# Antibody Fv variants against a Chryseobacterium head decoration protein

The target is the head decoration protein from Chryseobacterium: MSKLGLKKTVVAGDKIIFAHVLETALGGFVLDTTGLTVGDKLLAGTAFSYDEATRMAKPDQTNPKGLLYEDVVIDSATSVDIVLRGTVYANRIPALTDALKAKMPQIIFSLSK

The starting Fv, with VH and VL each numbered sequentially: VH: QVQLVQSGAEVKKPGSSVKVSCKASGGEFDYSYLSWVRQAPGQGLEYLGYINIFYDIARYNQKFKGRVTITADKSTSTAYMELSSLRSEDTAVYYCARGGLIFVWSNGLSYWGQGTMVTVSS VL: DVVMTQSPLSLPVTLGQPASISCRSSQSLVDSDGDTRLYWFQQRPGQSPRRLIYKASNRDSGVPDRFSGSGSGTDFTLKISRVEAEDVGVYYCMQDVEDLDTFGQGTKLEIK

A model of the two together, with the target as the first chain:
């Protein structure tokens, strides 16, 4: 396995991640860039949490509330949309474990290509 | 934001091994790529290899012929580089550097540790 | 292996004057997404390397605008429009288009 291939498997590229989007988190959120590198591209389908009081959202594989809707370039002013309910192509999302899927029961994880 | 703090300087005899640590903070360690780079005194940068921490898969520069081993401990957010069968030519500063995260299209080697001097002398 | 070749290896420059460093790769650095995986690093004396430029031409946060990167394919240039005393150090190009990263030999920038 090449390092380039491993980096590429992290990046979903141009593939569509969501077959259906039924609900997104209301009111919009700003990306919390803690631990992220400005200028990098954060990938659609990344598990996310958010705080409704602060309106900040962050990657969160421990206590996710949903999945990032679209790829975003990491910046302190970046807006993010988070899918709470819908259907996703699970094989197109890196780092998607059975434990992580179980934390988001309103999302259908399709094994379709 | 991401900080990488390495273990202290070491003096070693030829034929022995050294294990350098790199403790990460302020980031998503479990989902990162972490690289090791060295620099002999007065010389350029030389890439040793990397680990994909999430999958626990490491890749190595063949120049070292299996003498280098890169590992990570998720519970302590610490990566390690071990170099065995040390030679005087292995005298160098050893750096860890973070590449990116598995859920990010990364731009390489954005954060560097402070370096660890390893001196191999008879 | 992708071979990265820098020139010059030693670059004495008068304070306030421009500097230009060249980097050539043995193969194209364009990845499957069309991005050019070329980086420039600065290493000041006694310090760790610091990334200046990613994707051939993008400055990192906090890098002064007197630094600029250009080029495509296999030929790349780092320019410093007006050299300052703090720019003394060694500059490296690097690629990560292949499995293992490789660096150029380094260019030592010195003030005359």
């Amino acid at each position: 396995m090449s390092k380039l291939g491993l980096k590429k498997t992290v990046v979903a590229g141009d593939k569509i991640i969501f077959a259906h989007v039924l609900e997104t988190a209301l009111g919009g959120f700003v990306l919390d860039t803690t631990g992220l590198t400005v200028g990098d591209k954060l990938l659609a389908g990344t598990a996310f949490s958010y705080d409704e009081a602060t309106r900040m959202a962050k990657p969160d594989q421990t206590n996710p509330k949903g999945l990032l809707y679209e790829d975003v370039v990491i910046d302190s002013a970046t807006s993010v949309d988070i899918v709470l309910r819908g259907t996703v192509y699970a094989n197109r999302i890196p780092a998607l474990t059975d434990a992580l899927k179980a934390k988001m029961p309103q999302i259908i994880f399709s094994l379709s290509k | 934001q991401v900080q990488l703090v390495q273990s202290g300087a070491e003096v070693k005899k030829p034929g022995s091994s050294v294990k350098v640590s790199c403790k990460a903070s302020g980031g998503e360690f479990d989902y990162s790529y972490l690289s090791w780079v060295r620099q002999a005194p007065g010389q350029g940068l030389e890439y040793l290899g990397y680990i994909n921490i999430f999958y626990d898969i490491a890749r190595y520069n063949q120049k070292f012929k299996g003498r280098v081993t890169i590992t990570a401990d998720k519970s302590t957010s610490t990566a390690y580089m071990e170099l065995s069968s040390l030679r005087s030519e292995d005298t160098a500063v050893y750096y860890c550097a973070r590449g990116g995260l598995i859920f990010v299209w990364s731009n390489g080697l954005s954060y560097w540790g402070q370096g660890t001097m390893v001196t191999v002398s008879s | 292996d992708v071979v990265m070749t820098q020139s010059p290896l030693s670059l004495p420059v008068t304070l306030g004057q421009p500097a230009s460093i060249s980097c050539r790769s043995s193969q194209s650095l364009v990845d499957s997404d069309g991005d050019t995986r070329l980086y420039w690093f600065q290493q000041r004396p006694g310090q760790s390397p610091r990334r200046l430029i990613y994707k051939a031409s993008n400055r990192d946060s906090g890098v002064p605008d007197r630094f600029s990167g250009s080029g495509s394919g296999t030929d790349f240039t780092l320019k410093i429009s007006r050299v300052e005393a703090e720019d003394v150090g060694v500059y490296y190009c690097m690629q990560d288009v292949e499995d293992l990263d490789t660096f150029g030999q380094g260019t030592k920038l010195e003030i005359k």

All structures and binding effects described here are predicted by computation, and none has been measured at the bench.

## Round 1: VH Glu28

Phenylalanine in place of VH Glu28 makes a far better predicted binder than the starting design. The CDR-H1 glutamate only grazes target Pro59 and Gln61, whereas the ring lies against target Gly35, Leu36 and Pro59. That largely nonpolar patch probably suits an aromatic face better than a carboxylate. This variant becomes the reference.

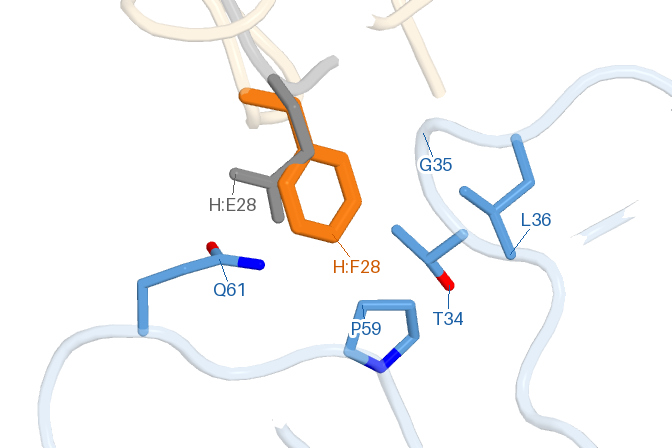
Phenylalanine (orange) in place of VH Glu28 (gray), with target Gly35, Leu36, Pro59 and Gln61 in blue. In every panel, a dashed line is a polar contact in that particular model; a bond that most other predictions lack is treated as absent in the text.

## Round 2: VH Phe103

Glutamate in place of VH Phe103 is predicted to be severely damaging. In the reference, this CDR-H3 ring rests against target Leu42, Thr46 and Pro59, and its main chain hydrogen-bonds to that of target Leu43. The variant cannot be placed reliably, so its contacts are unknown, but burying a charge there would presumably be costly.

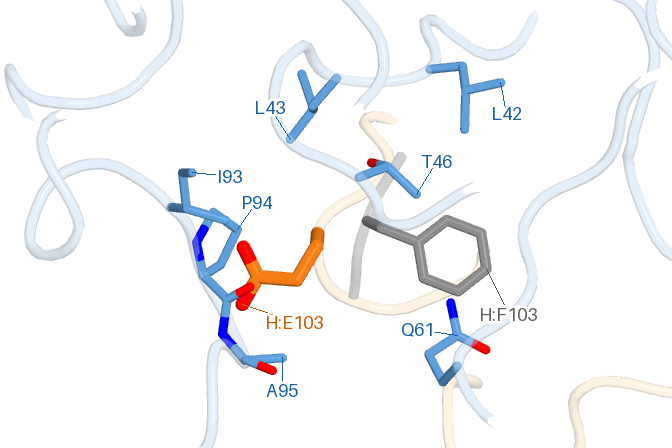
Glutamate in place of VH Phe103, overlaid on the reference pose, with target Leu42, Leu43 and Thr46.

## Round 3: VH Ile102

With lysine in place of VH Ile102, the Fv is much less likely to bind, by the model. Either side chain at this CDR-H3 position touches target Ala95, so the contacts alone do not explain the loss. A flexible, charged residue may fit beside that methyl group less well than a branched hydrocarbon. Isoleucine stays.

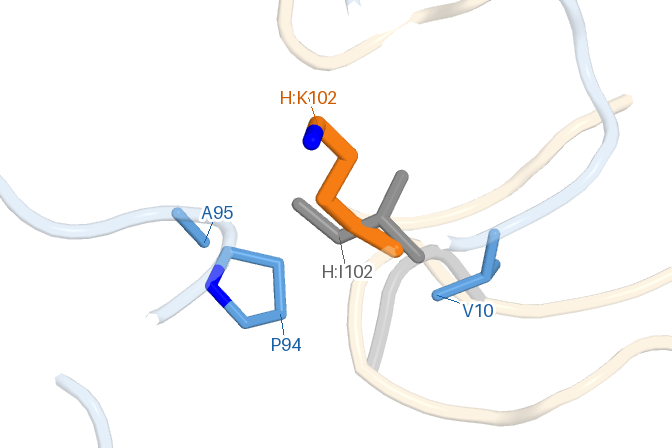
Lysine in place of VH Ile102, with target Val10, Pro94 and Ala95.

## Round 4: VH Leu101

Aspartate in place of VH Leu101 gives a far poorer predicted binder and is set aside. The leucine only brushes target Gly35 and Leu36, yet the variant has no dependable pose. So light a contact hardly accounts for this; perhaps leucine helps shape CDR-H3, or a carboxylate is unwelcome beside that nonpolar surface.

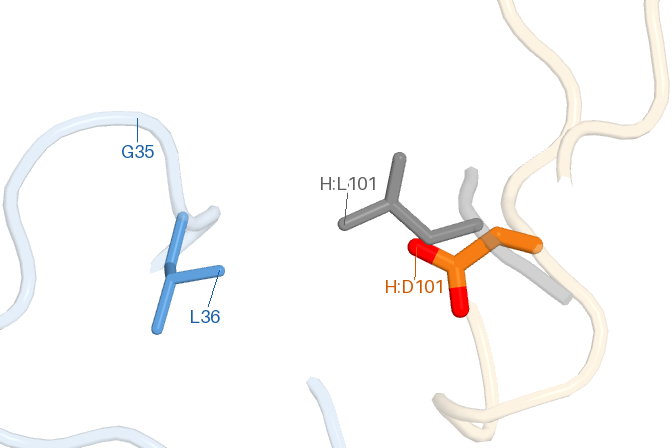
Aspartate in place of VH Leu101, with target Gly35 and Leu36.

## Round 5: VH Phe103

With asparagine in place of VH Phe103, the modelled interface deteriorates sharply. The pose shifts, and although the main-chain hydrogen bond to target Leu43 survives, the packing against target Leu42, Thr46 and Pro59 disappears. Together with the glutamate result, this suggests that the site needs hydrophobic bulk as well as backbone pairing.

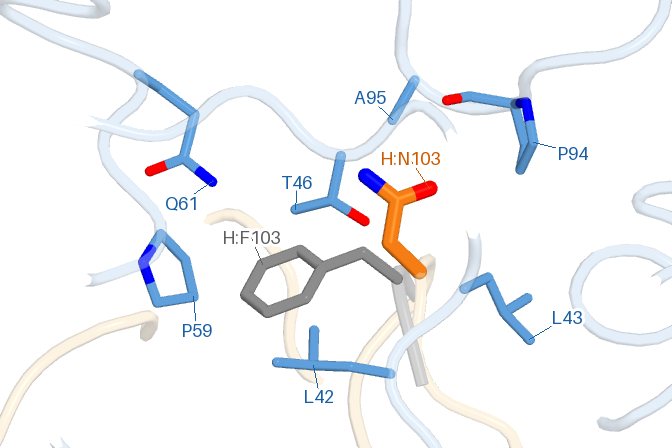
Asparagine in place of VH Phe103, with target Leu42, Leu43, Thr46 and Pro59.

## Round 6: VH Phe103

Tyrosine in place of VH Phe103 is predicted to be strongly damaging. Its ring still meets target Leu42, Thr46 and Pro59 and also reaches Gln61, and the backbone bond to target Leu43 persists, so no lost contact here explains the result. The pose does move, possibly because the hydroxyl is hard to accommodate. The reference keeps phenylalanine.

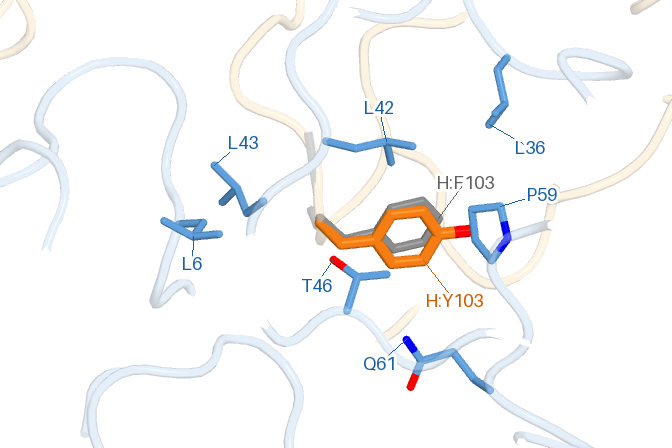
Tyrosine in place of VH Phe103, with target Leu42, Leu43, Thr46, Pro59 and Gln61.

## Round 7: VH Arg98

Threonine in place of VH Arg98 leaves the Fv far less likely to bind, by the model. From the base of CDR-H3, arginine hydrogen-bonds to the backbone of target Gly35. The variant's docking is uncertain, but threonine is probably too short for that bond and may also support the loop less well. Arginine is retained.

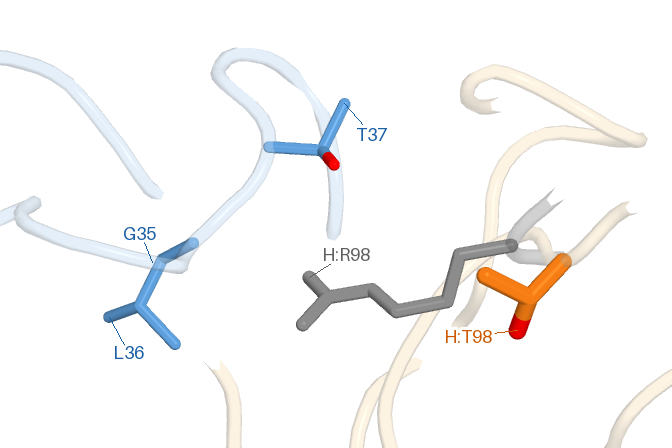
Threonine in place of VH Arg98, with target Gly35, Leu36 and Thr37.

## Round 8: VH Asn107

Threonine in place of VH Asn107 is predicted to be advantageous and enters the reference. The CDR-H3 asparagine hydrogen-bonds to the backbone of target Gly39 and, through main chain and side chain, to target Asp40. In a shifted pose, threonine gives up the Gly39 bond, keeps those to Asp40 and nestles against that aspartate. A compact hydroxyl-bearing side chain seems to fit more snugly.

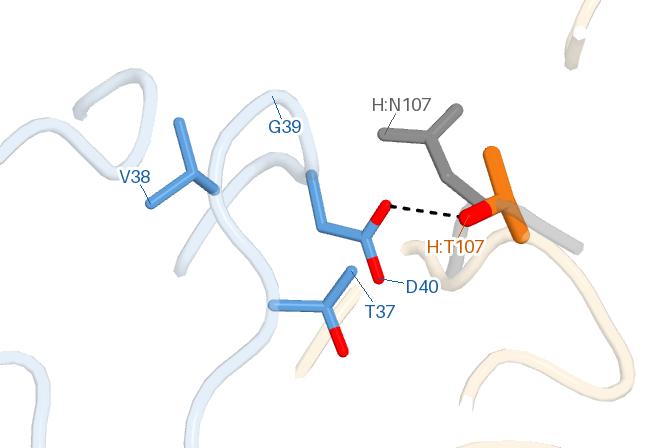
Threonine in place of VH Asn107, with target Gly39 and Asp40.

## Round 9: VH Trp105

Tyrosine in place of VH Trp105 is predicted to be tolerated, with no clear gain. It preserves this CDR-H3 position's packing and backbone pairing with target Lys41 and adds contact with target Val10 and Val11. As the pose adjusts, VH Tyr33 bonds to the backbone of target Lys7, and VH Tyr33 and Tyr50 meet target Lys8. These additions bring no evident benefit, and the reference stands.

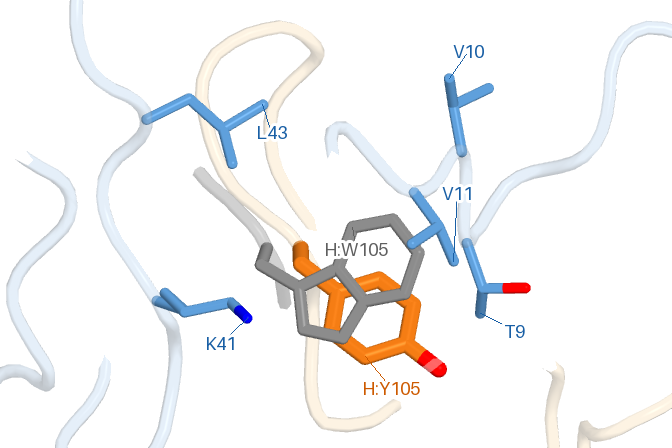
Tyrosine in place of VH Trp105, with the earlier binder overlaid on the new pose beside target Val10, Val11 and Lys41.

## Round 10: VH Thr107

Histidine in place of VH Thr107 yields a much poorer predicted binder. The imidazole still touches target Asp40, but the hydrogen bonds to it are gone. Asparagine and threonine both make those bonds, so I infer that they matter and that the bulkier ring cannot adopt the required geometry. Threonine stays.

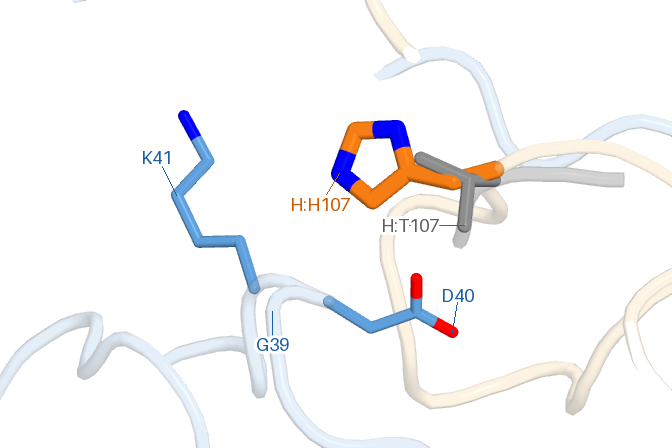
Histidine in place of VH Thr107, with the earlier binder overlaid on the new pose beside target Gly39, Asp40 and Lys41.

## Round 11: VH Trp105

With valine in place of VH Trp105, the modelled interface improves, and this becomes the reference. Valine retains the packing and backbone pairing with target Lys41. The pose shifts: VH Tyr33 gains bonds to the backbone of target Gly5 and Lys7 and contact with target Lys8, while VH Phe54 leaves target Thr97. Since tyrosine brings some similar gains without benefit, valine's small size or its preference for an extended backbone may be the difference.

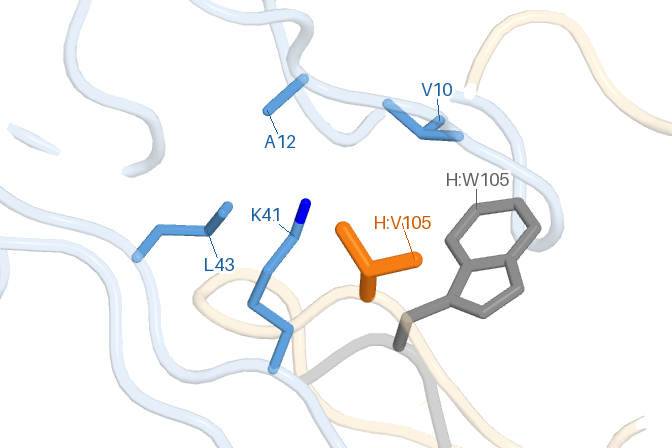
Valine in place of VH Trp105, with target Val10, Ala12, Lys41 and Leu43.

## Round 12: VH Arg59

Leucine in place of VH Arg59 leaves predicted binding about the same and is not carried forward. The CDR-H2 arginine merely skims target Leu6 and Lys7, and leucine makes no persistent contact. Elsewhere, VL Asp99 gains a hydrogen bond to target Thr9. The substituted position appears to be peripheral.

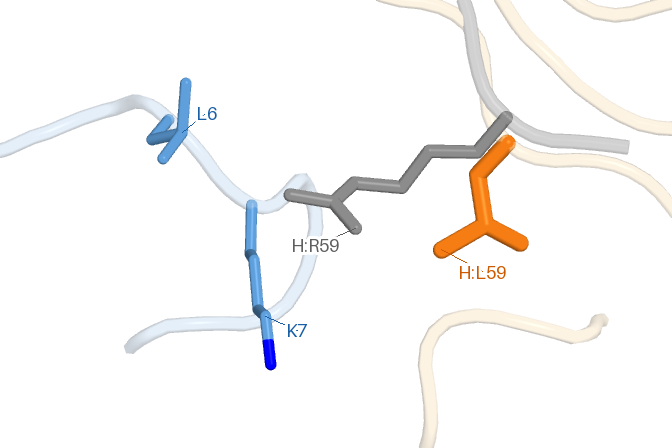
Leucine in place of VH Arg59, with target Leu6 and Lys7.

## Round 13: VH Tyr33

Glycine in place of VH Tyr33 is predicted to be tolerated, without displacing the reference. The CDR-H1 tyrosine bonds to the backbone of target Gly5 and Lys7 and leans on Lys7 and Lys8; glycine scarcely reaches target Leu4. In the altered pose, VH Tyr50 also releases target Lys8, and VH Asn52 loses its bond to target Gly5. These contacts with the target's N-terminal loop may contribute little.

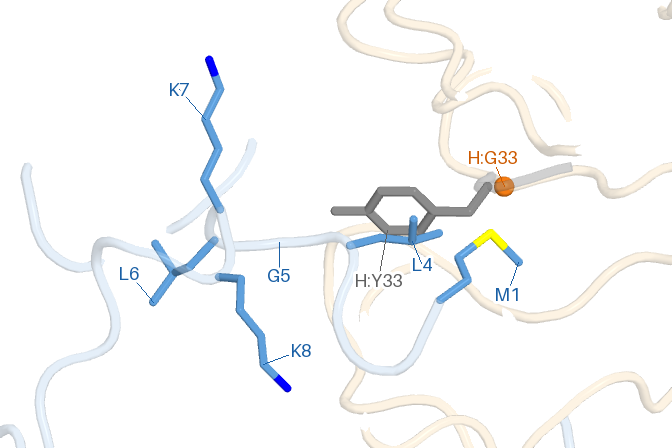
Glycine in place of VH Tyr33, with target Leu4, Gly5, Lys7 and Lys8.

## Round 14: VH Asn52

With aspartate in place of VH Asn52, the Fv is about as likely to bind, by the model, and the reference holds. The CDR-H2 asparagine bonds to the backbone of target Gly5 and Leu6, whereas aspartate only grazes Leu6. VH Tyr33 loses its bond to target Gly5, and VL Asp99 loses bonds to target Lys8 and Thr9, while VH Tyr55 picks up target Leu4. This loop apparently trades contacts at little cost.

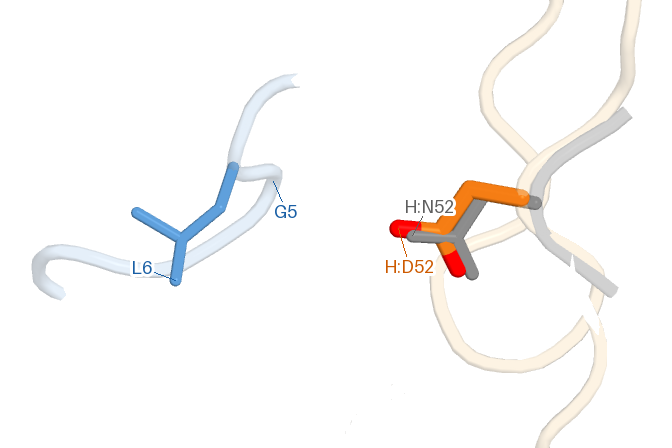
Aspartate in place of VH Asn52, with target Gly5 and Leu6.

## Round 15: VH Tyr50

Methionine in place of VH Tyr50 gives a comparable predicted binder and is not kept. The CDR-H2 tyrosine lies against target Lys8 and bonds to its backbone; methionine has no lasting contact. VH Tyr33 also loses its hold on target Gly5 and Lys7. Possibly in compensation, VH Arg98 gains a bond to target Thr37 and VH Val104 meets target Lys41.

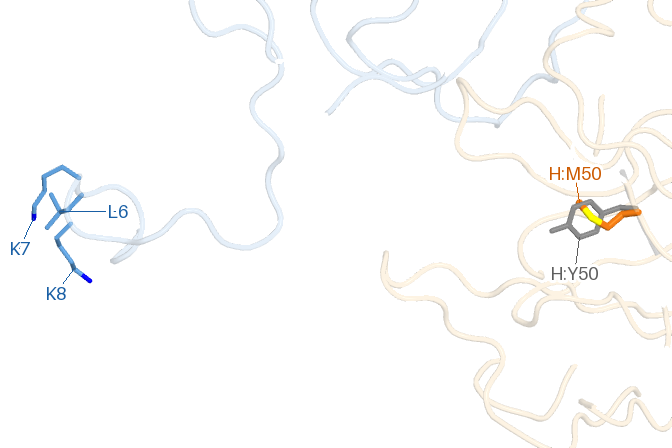
Methionine in place of VH Tyr50, with target Leu6, Lys7 and Lys8.

## Round 16: VH Phe28

With arginine in place of VH Phe28, the modelled interface deteriorates greatly. Arginine still touches target Leu36 and Pro59 and adds bonds to the backbone of target Thr34 and Pro59, but loses the packing against Gly35. Both charged residues tried here fare far worse than phenylalanine, suggesting that nonpolar coverage matters more than extra hydrogen bonds. Phenylalanine remains.

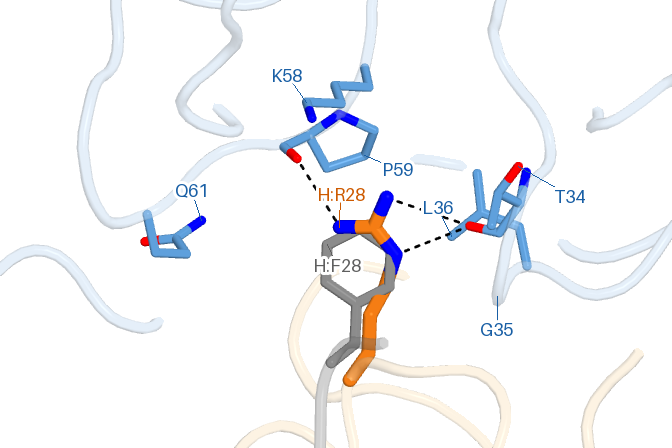
Arginine in place of VH Phe28, with target Thr34, Gly35, Leu36 and Pro59.

## Round 17: VH Arg59

Tyrosine in place of VH Arg59 is predicted to be neutral, so the reference is unchanged. Arginine's faint contact with target Leu6 and Lys7 goes, and tyrosine finds no stable partner. Target Thr9 gains a bond from VL Asp99 and loses those from the backbones of VL Asp96 and Glu98. As with leucine, the side chain here seems to matter little.

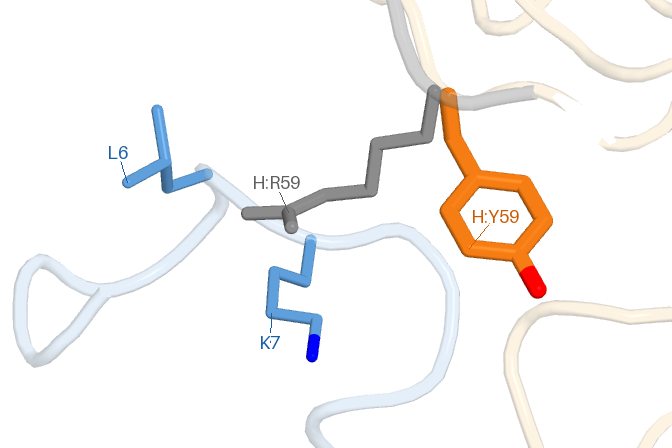
Tyrosine in place of VH Arg59, with target Leu6 and Lys7.

## The final design and what the target wants

The best design carries VH Phe28, Val105 and Thr107, and is a far better predicted binder than the start.

Its sequence is: VH: QVQLVQSGAEVKKPGSSVKVSCKASGGFFDYSYLSWVRQAPGQGLEYLGYINIFYDIARYNQKFKGRVTITADKSTSTAYMELSSLRSEDTAVYYCARGGLIFVVSTGLSYWGQGTMVTVSS VL: DVVMTQSPLSLPVTLGQPASISCRSSQSLVDSDGDTRLYWFQQRPGQSPRRLIYKASNRDSGVPDRFSGSGSGTDFTLKISRVEAEDVGVYYCMQDVEDLDTFGQGTKLEIK

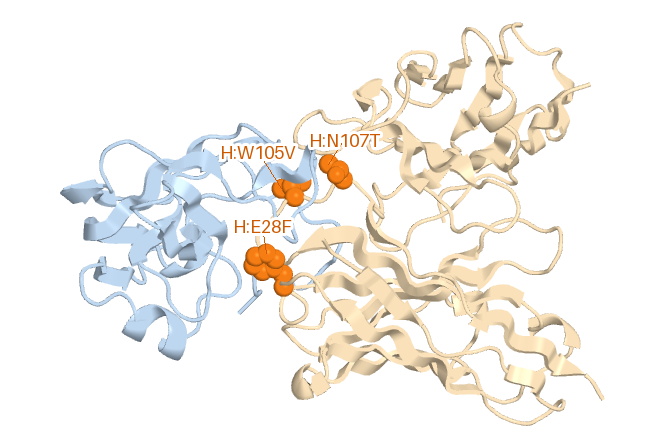
The whole final complex, with the target in pale blue, the binder in pale orange and side chains that differ from the start as orange spheres.

The predictions favor an interface carried by CDR-H3 and VH position 28, with phenylalanine at VH 28 over target Gly35, Leu36 and Pro59, and at VH 103 against target Leu42, Thr46 and Pro59. Alongside them, the model prefers aliphatic residues at VH 101 and 102, and arginine at VH 98 reaching the backbone of target Gly35.

Along the target strand, it favors valine at VH 105, paired with the main chain of target Lys41, and a small hydrogen-bonding residue at VH 107 for target Asp40, threonine being the best tried. VH positions 33, 50, 52 and 59, facing the target's N-terminal loop, each tolerate the single substitutions tested. VL also contacts the target, but its preferences are untested.

The changes to avoid, by these predictions, are the charged replacements at VH 28 and 101 to 103, added polarity at VH 103 (even a hydroxyl), a short side chain at VH 98, and a ring at VH 107 that breaks the bonds to target Asp40.